Engineer: The target is the GspF domain-containing type II secretion protein from the PVC group: MMRAMTRKSKSDATRLRQARIWRKLLRLTRGRVPLLRALQIICEEESDASFQAVLQDLRRSVEGGATFAEAVGRHASVFSLSIRELVRTAEKTGAWEEVLEEMAAGLEEGTFD

The starting minibinder is: QKKDKFFRYRYELFFFKKGSEEEKPRGLLALVKQYRKKGKYPKEFLKILERILKKLEKKEKRQ

Backbone model:
């Protein structure tokens, strides 16, 4: 039973950390925190060096004029195709809170594996 | 895009406002139909979008 789960178990931990990041962004968005400020807060709270580096790049990309979807799209090794397309869809439709909530929930459930 | 920074742009990103946000379910439905026709998107992506569409349609019906 346990033998077949090694790669998935490590991916699960990374997946759940990402879900927490999206839930933080959702909370800050509901609190009407500007995106750049929200990214700074989440980055300062993030203890994982790899995710912290990604969050710093997202913040710098947006500060430099990229849309959030463009910034997220640059990190395919972290954000799956589904996640990147959901962010693009939120940007096109304005349904940010709905998308952020469902992305986090899907990551928590393992939907994007 | 310096314009986004100068707007602080923040009102569009902060509130996630777009010119037609009141029509979110229609815009999302149209995109879901396009994504299905292209046939190159993961099933879980479409499933998530359909869940979001249902939630948005419920909100619209109540209003």

Where do they meet?

Analyst: Mostly along the target's helices. The binder's third helix lays Phe45, Ile48, Leu49 and Ile52 over a patch around target Leu86, while its Arg51, Lys55 and Lys59 pair with target Glu102 and Glu98. Its second helix and loop residue Phe16 extend the interface. Every structure and outcome here comes from computed predictions, not measurement.

Engineer: Compare the F7Y, K24R variant with the reference, our best design so far. Which binds more tightly?

Analyst: The reference is predicted to. Binder Tyr7 gains contact with target Leu36 and Glu63. But Arg24, in the second helix, loses lysine's salt bridge to target Glu98 and hydrogen bond to the Gly94 backbone, which may outweigh that.

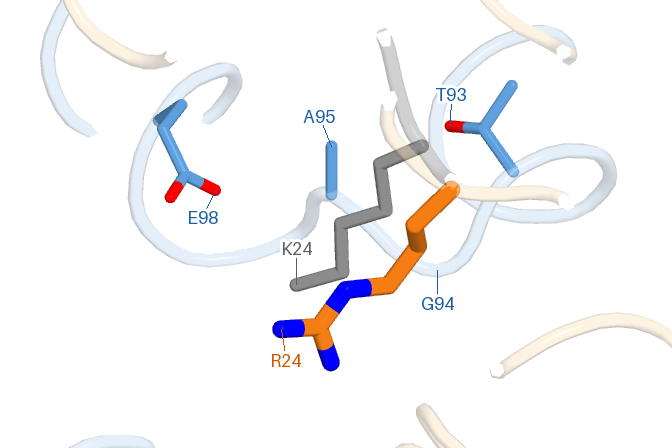
K24R near target Thr93, Gly94, Ala95 and Glu98, with the old side chain gray, the new orange and the target blue. Only one of the repeated predictions is pictured each time, with dashes for its possible hydrogen bonds; the description keeps to bonds found in a majority of the models.

Engineer: Would I regret ordering Y11N, E12G and K24R together?

Analyst: Probably; predicted binding worsens. First-helix positions 11 and 12 make no steady contact before or after, though glycine may loosen that helix. The binder shifts, and its Arg24 keeps only the bridge to target Glu98.

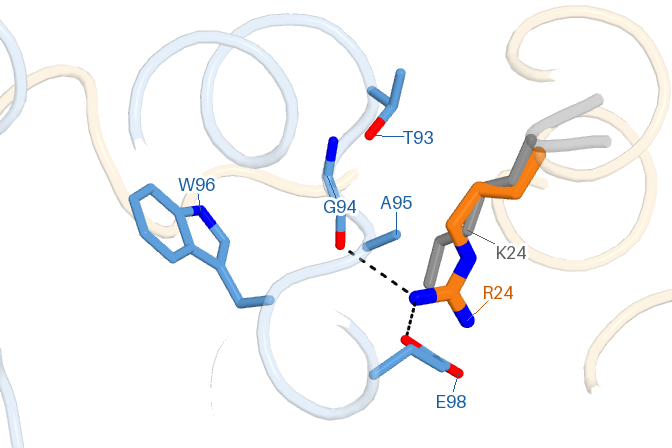
K24R near target Gly94, Trp96 and Glu98.

Engineer: Is Y11N with L28Q a gain or a loss?

Analyst: A large predicted loss. Leu28, in the binder's second helix, only grazes target Thr89 and Thr93; glutamine makes no steady contact. The binder moves, separating its Lys24 from target Glu98 and its Leu31 from target Lys92. Perhaps leucine helps position this helix.

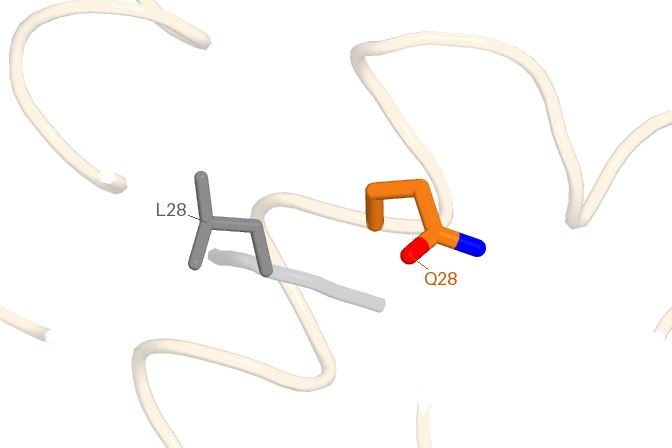
L28Q, with the old binder overlaid on the new pose.

Engineer: Which describes F16Y, Y41D and L49Q combined, stronger or weaker?

Analyst: Much weaker in the prediction, with no reliable placement. In the reference, binder Phe16 lies against target Thr29 and Trp96, Tyr41 against Glu85, and Leu49 against Leu86 and Thr89. An acid beside glutamate, or an amide on a greasy patch, could each be costly.

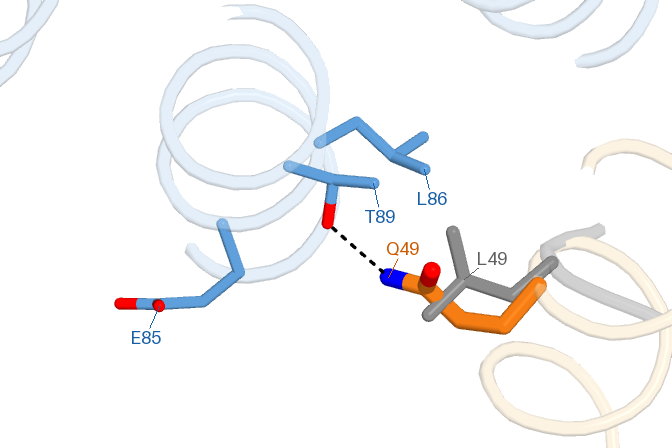
L49Q near target Glu85, Leu86 and Thr89.

Engineer: Does Y9E with K24R reduce affinity?

Analyst: Yes, predicted affinity falls. Binder position 9 has no steady contact either way. Arg24 keeps the bridge to target Glu98 but lacks the hydrogen bond to Gly94, so preserving the charge pair appears insufficient.

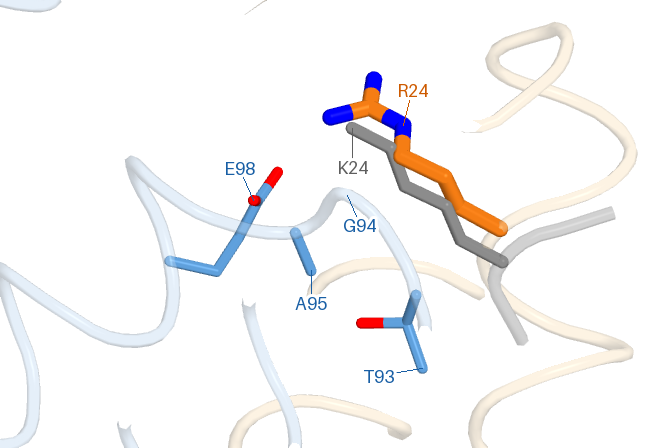
K24R beside target Thr93, Gly94, Ala95 and Glu98.

Engineer: Is the F16T, Y41A variant stronger or weaker?

Analyst: Weaker, as modelled. Both binder loop positions lose their rings and their contacts, with target Thr29 and Trp96 and with Glu85 respectively. Binder Phe14 moves onto target Thr29, apparently without making up the difference.

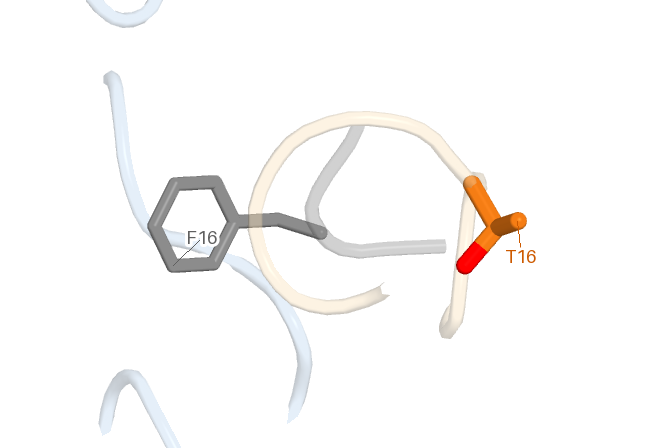
F16T, with the old binder overlaid on the new pose.

Engineer: Which binds more tightly, the E44L, I48L variant or the reference?

Analyst: The reference, by prediction. In the binder's third helix, position 44 trades a hydrogen bond with target Ser82 for contact with Thr111 and Phe112. Leu48 keeps target Leu86 and Phe112 but loses Glu102. Extra hydrophobic surface doesn't seem to pay here.

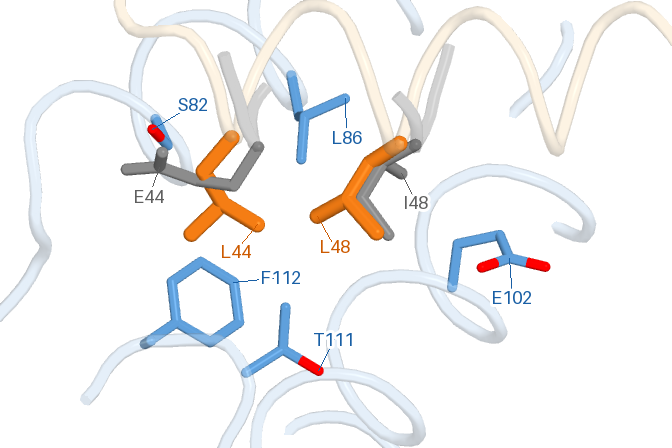
E44L and I48L near target Ser82, Leu86, Glu102 and Phe112.

Engineer: Would I regret ordering I48L, L49I and K59V together?

Analyst: Probably; predicted binding is far worse, with no dependable pose. Valine cannot form binder Lys59's salt bridge with target Glu98, and the other substitutions move side-chain branches over target Leu86. Either might disrupt the fit.

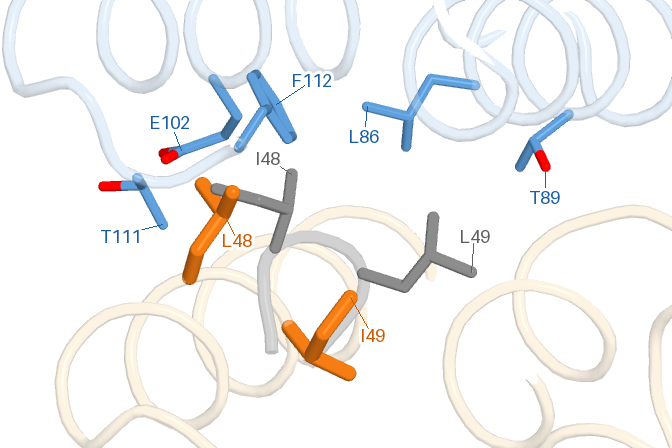
I48L and L49I near target Leu86, Thr89 and Glu102.

Engineer: Are F14V, F16M and E21G a gain or a loss?

Analyst: A large computed loss. The binder shifts, and its position 14 goes from brushing target Pro34 to touching Gly94. Met16 loses target Thr29 and Trp96, suggesting that a flexible chain replaces the ring poorly. Position 21 has no steady contact either way.

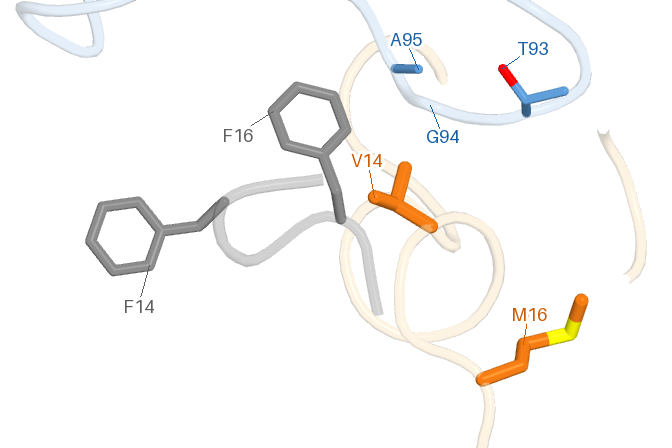
F14V and F16M near target Thr93, Gly94 and Ala95, with the old binder overlaid on the new pose.

Engineer: Which describes the L13Q, E44I, L49M variant, stronger or weaker?

Analyst: Weaker, by prediction. Binder Gln13 loses a glancing contact with target Leu35, while Met49 retains Leu86 and Thr89. Ile44, like leucine earlier, exchanges the hydrogen bond to target Ser82 for contact with Phe112. The individual costs are unclear.

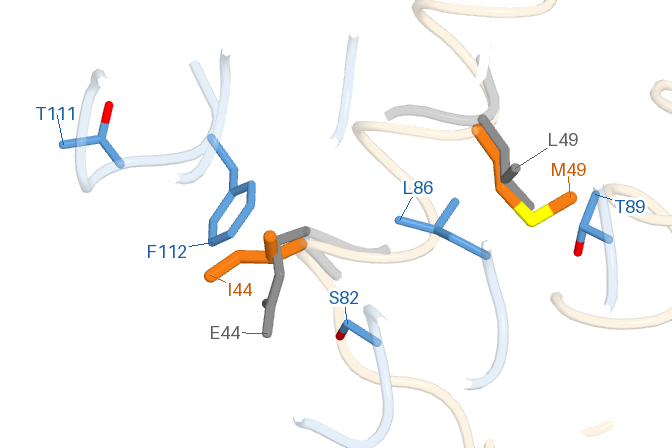
E44I and L49M near target Ser82, Leu86, Thr89 and Phe112.

Engineer: Do K5F, L13G and P42S reduce affinity?

Analyst: Yes, modelled affinity drops. Binder positions 5 and 13 only skim the target before and after. Ser42 loses proline's contact with target Leu81 and may loosen the loop. The binder shifts, parting its Leu49 from target Thr89 and its Lys24 from Glu98.

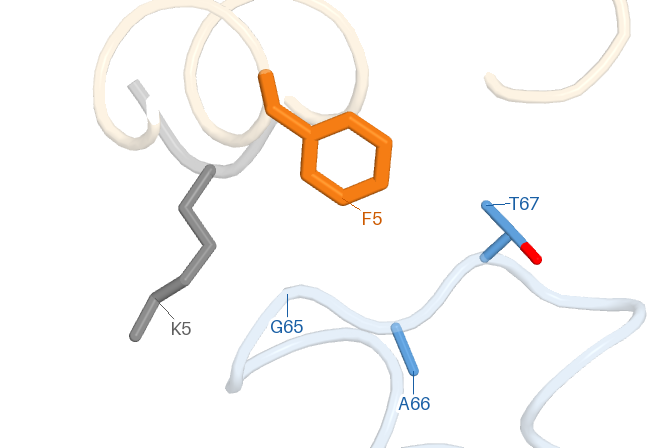
K5F near target Gly65, Ala66 and Thr67, with the old binder overlaid on the new pose.

Engineer: Is K3A with K24R stronger or weaker?

Analyst: Predicted weaker. Binder position 3 has no steady contact either way. The pose changes and Arg24 holds none of lysine's contacts with target Gly94, Ala95 or Glu98, a plausible cause.

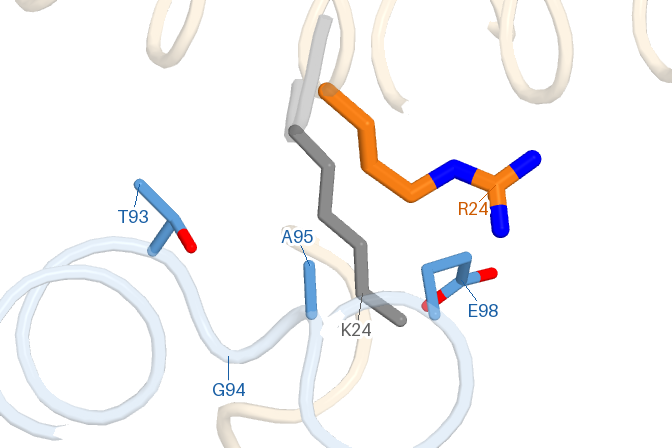
K24R with target Thr93, Gly94, Ala95 and Glu98.

Engineer: Compare Y11N plus I48T with the reference. Which binds more tightly?

Analyst: The variant is predicted to, so it becomes the reference. Binder Asn11 still makes no steady contact. Thr48 keeps target Leu86 and Glu102 but releases Phe112, and binder Glu44 loses its hydrogen bond to target Ser82. Those losses don't explain a gain, though a small, partly polar residue may suit this boundary between leucine and glutamate.

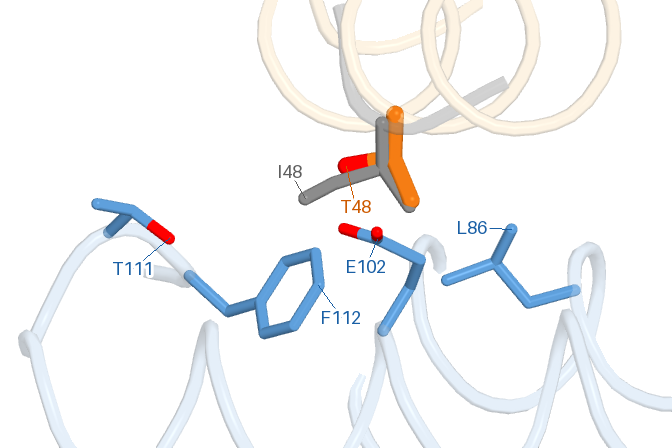
I48T near target Leu86, Glu102 and Phe112.

Engineer: Would I regret adding F14L, Y41R and R51N?

Analyst: Probably; predicted binding falls sharply, leaving no trustworthy pose. In the reference, binder Phe14 rests on target Leu35, Tyr41 on Glu85, and Arg51 pairs with Glu102. Neutral asparagine cannot supply that salt bridge, but the substitutions can't be separated.

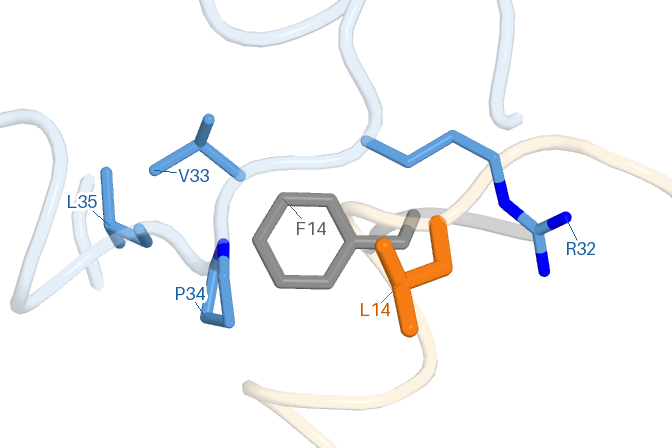
F14L near target Val33, Pro34 and Leu35.

Engineer: Is F7Y with Y35F a gain or a loss?

Analyst: A large predicted loss, with the binder's position uncertain. Its Phe7 has no steady contact in the reference, whereas its second-helix Tyr35 hydrogen-bonds to target Thr89. Phenylalanine lacks the hydroxyl, making that the likelier cause.

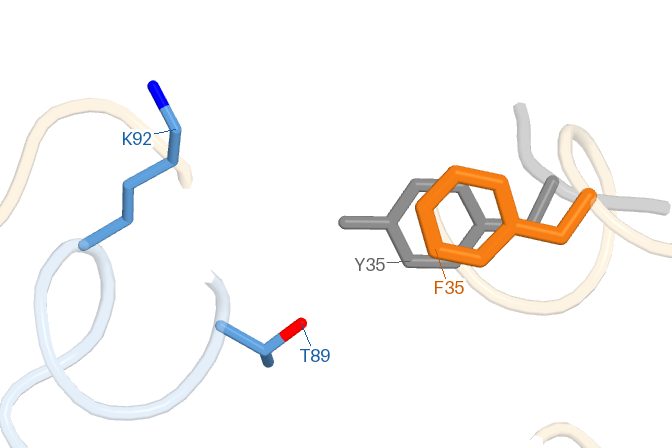
Y35F near target Thr89 and Lys92.

Engineer: Which describes L31Y with L56H, stronger or weaker?

Analyst: Weaker, as computed, despite new hydrogen bonds. Binder Tyr31 leaves target Lys92 to bond with Thr89. His56 bonds to target Glu98, which leucine only rests against, and to the Thr93 backbone. But binder Lys24 loses its bridge to target Glu98, so the newcomers may displace useful contacts.

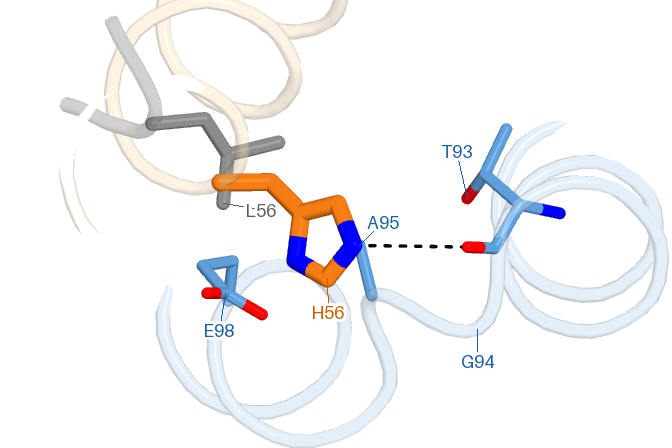
L56H near target Thr93, Ala95 and Glu98.

Engineer: Does P42L with T48Y reduce affinity?

Analyst: Yes, steeply in the prediction, and no convincing pose emerges. Tyrosine may be too bulky where binder Thr48 meets target Leu86 and Glu102. Replacing binder Pro42, which rests on target Leu81, could also reshape the loop.

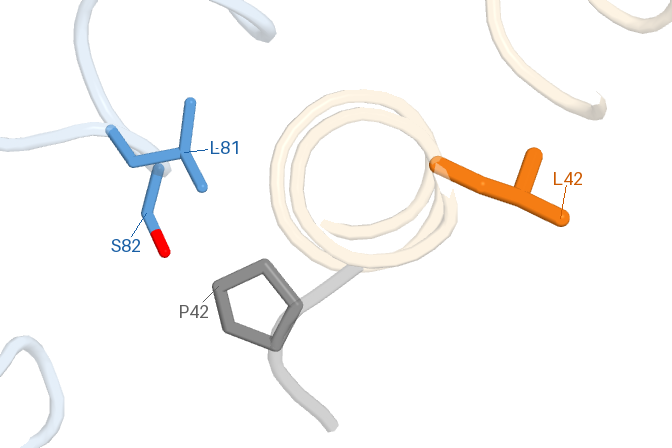
P42L near target Leu81 and Ser82, with the variant overlaid on the earlier pose.

Engineer: Is the K3A, F14K, G27A variant stronger or weaker?

Analyst: Predicted stronger, and it becomes the reference. Binder Lys14 replaces ring packing on target Leu35 with a backbone-to-backbone hydrogen bond. Ala27 settles against target Thr93, which glycine only grazes, and may steady the second helix. Ala3 makes no steady contact. As the binder shifts, its Phe15 reaches target Val33 and its Glu12 reaches Leu36, though close to the like-charged Glu63. No single substitution can take the credit.

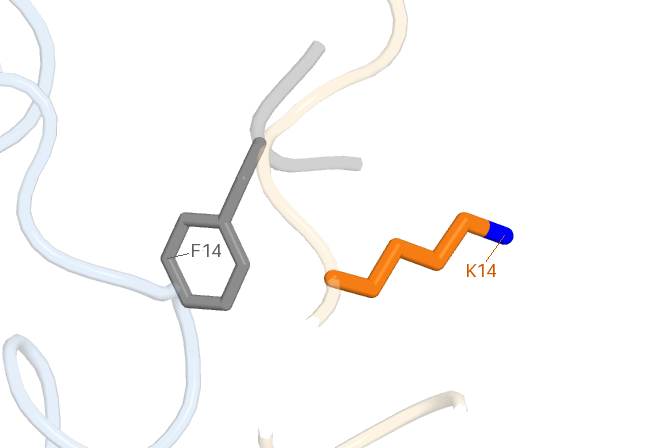
F14K, with the old binder overlaid on the new pose.

Engineer: On this reference, which binds more tightly, the Y9E, K24R variant or the reference itself?

Analyst: The reference, by a wide predicted margin. Binder Arg24 keeps lysine's contacts and Glu9 makes no steady ones, so local contacts don't explain it. The pose shifts, however, separating binder Glu12 from target Leu36 and breaking binder Lys14's backbone bond to target Leu35.

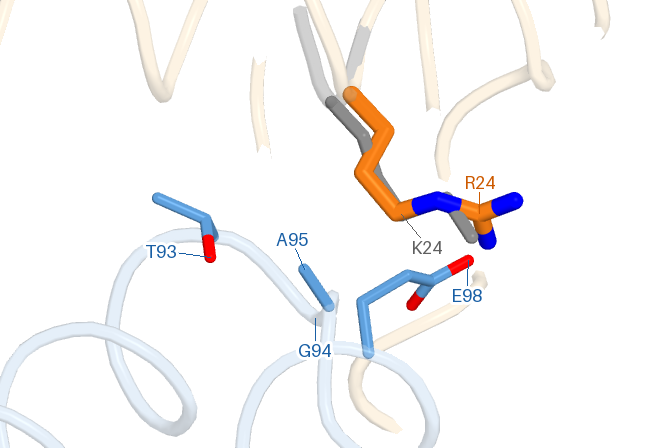
K24R alongside target Gly94, Ala95 and Glu98.

Engineer: Which design is best overall?

Analyst: The one carrying K3A, Y11N, F14K, G27A and I48T. It has a confidently modelled interface and is predicted to bind far better than the start: QKADKFFRYRNELKFFKKGSEEEKPRALLALVKQYRKKGKYPKEFLKTLERILKKLEKKEKRQ

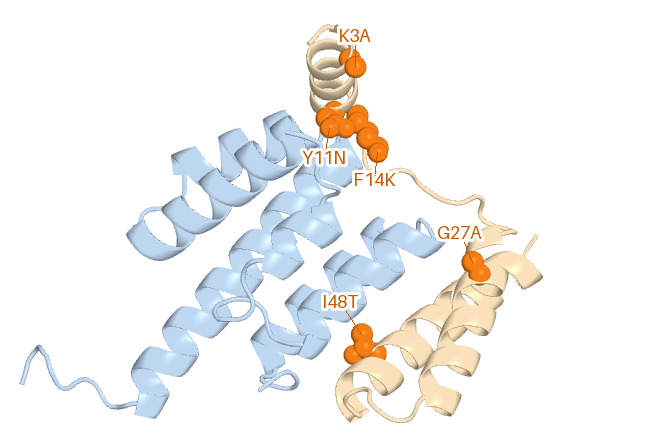
The final complex, with the target pale blue, the binder pale orange and the changed side chains as orange spheres.

Engineer: What does this target want from a binder?

Analyst: Substitutions always come in groups here, so single-position advice is inference. The predictions favor hydrophobic binder residues Phe45, Leu49 and Ile52 over target Leu86 and Val99, with a small threonine at 48. Around them, binder Arg51 and Lys55 pair with target Glu102, and Lys24 and Lys59 with Glu98.

They also favor binder Tyr35's hydroxyl at target Thr89, alanine at 27 against Thr93, and Tyr41 and Pro42 against Glu85 and Leu81. Binder Phe16 supplies a ring against target Thr29 and Trp96, while its loop makes backbone hydrogen bonds to target Leu35, Gly94 and Trp96.

They disfavor variants with arginine at binder position 24, greasy residues at 44, leucine or tyrosine at 48, replacements for Phe16 or Tyr41, or lost positive charges facing the target's glutamates.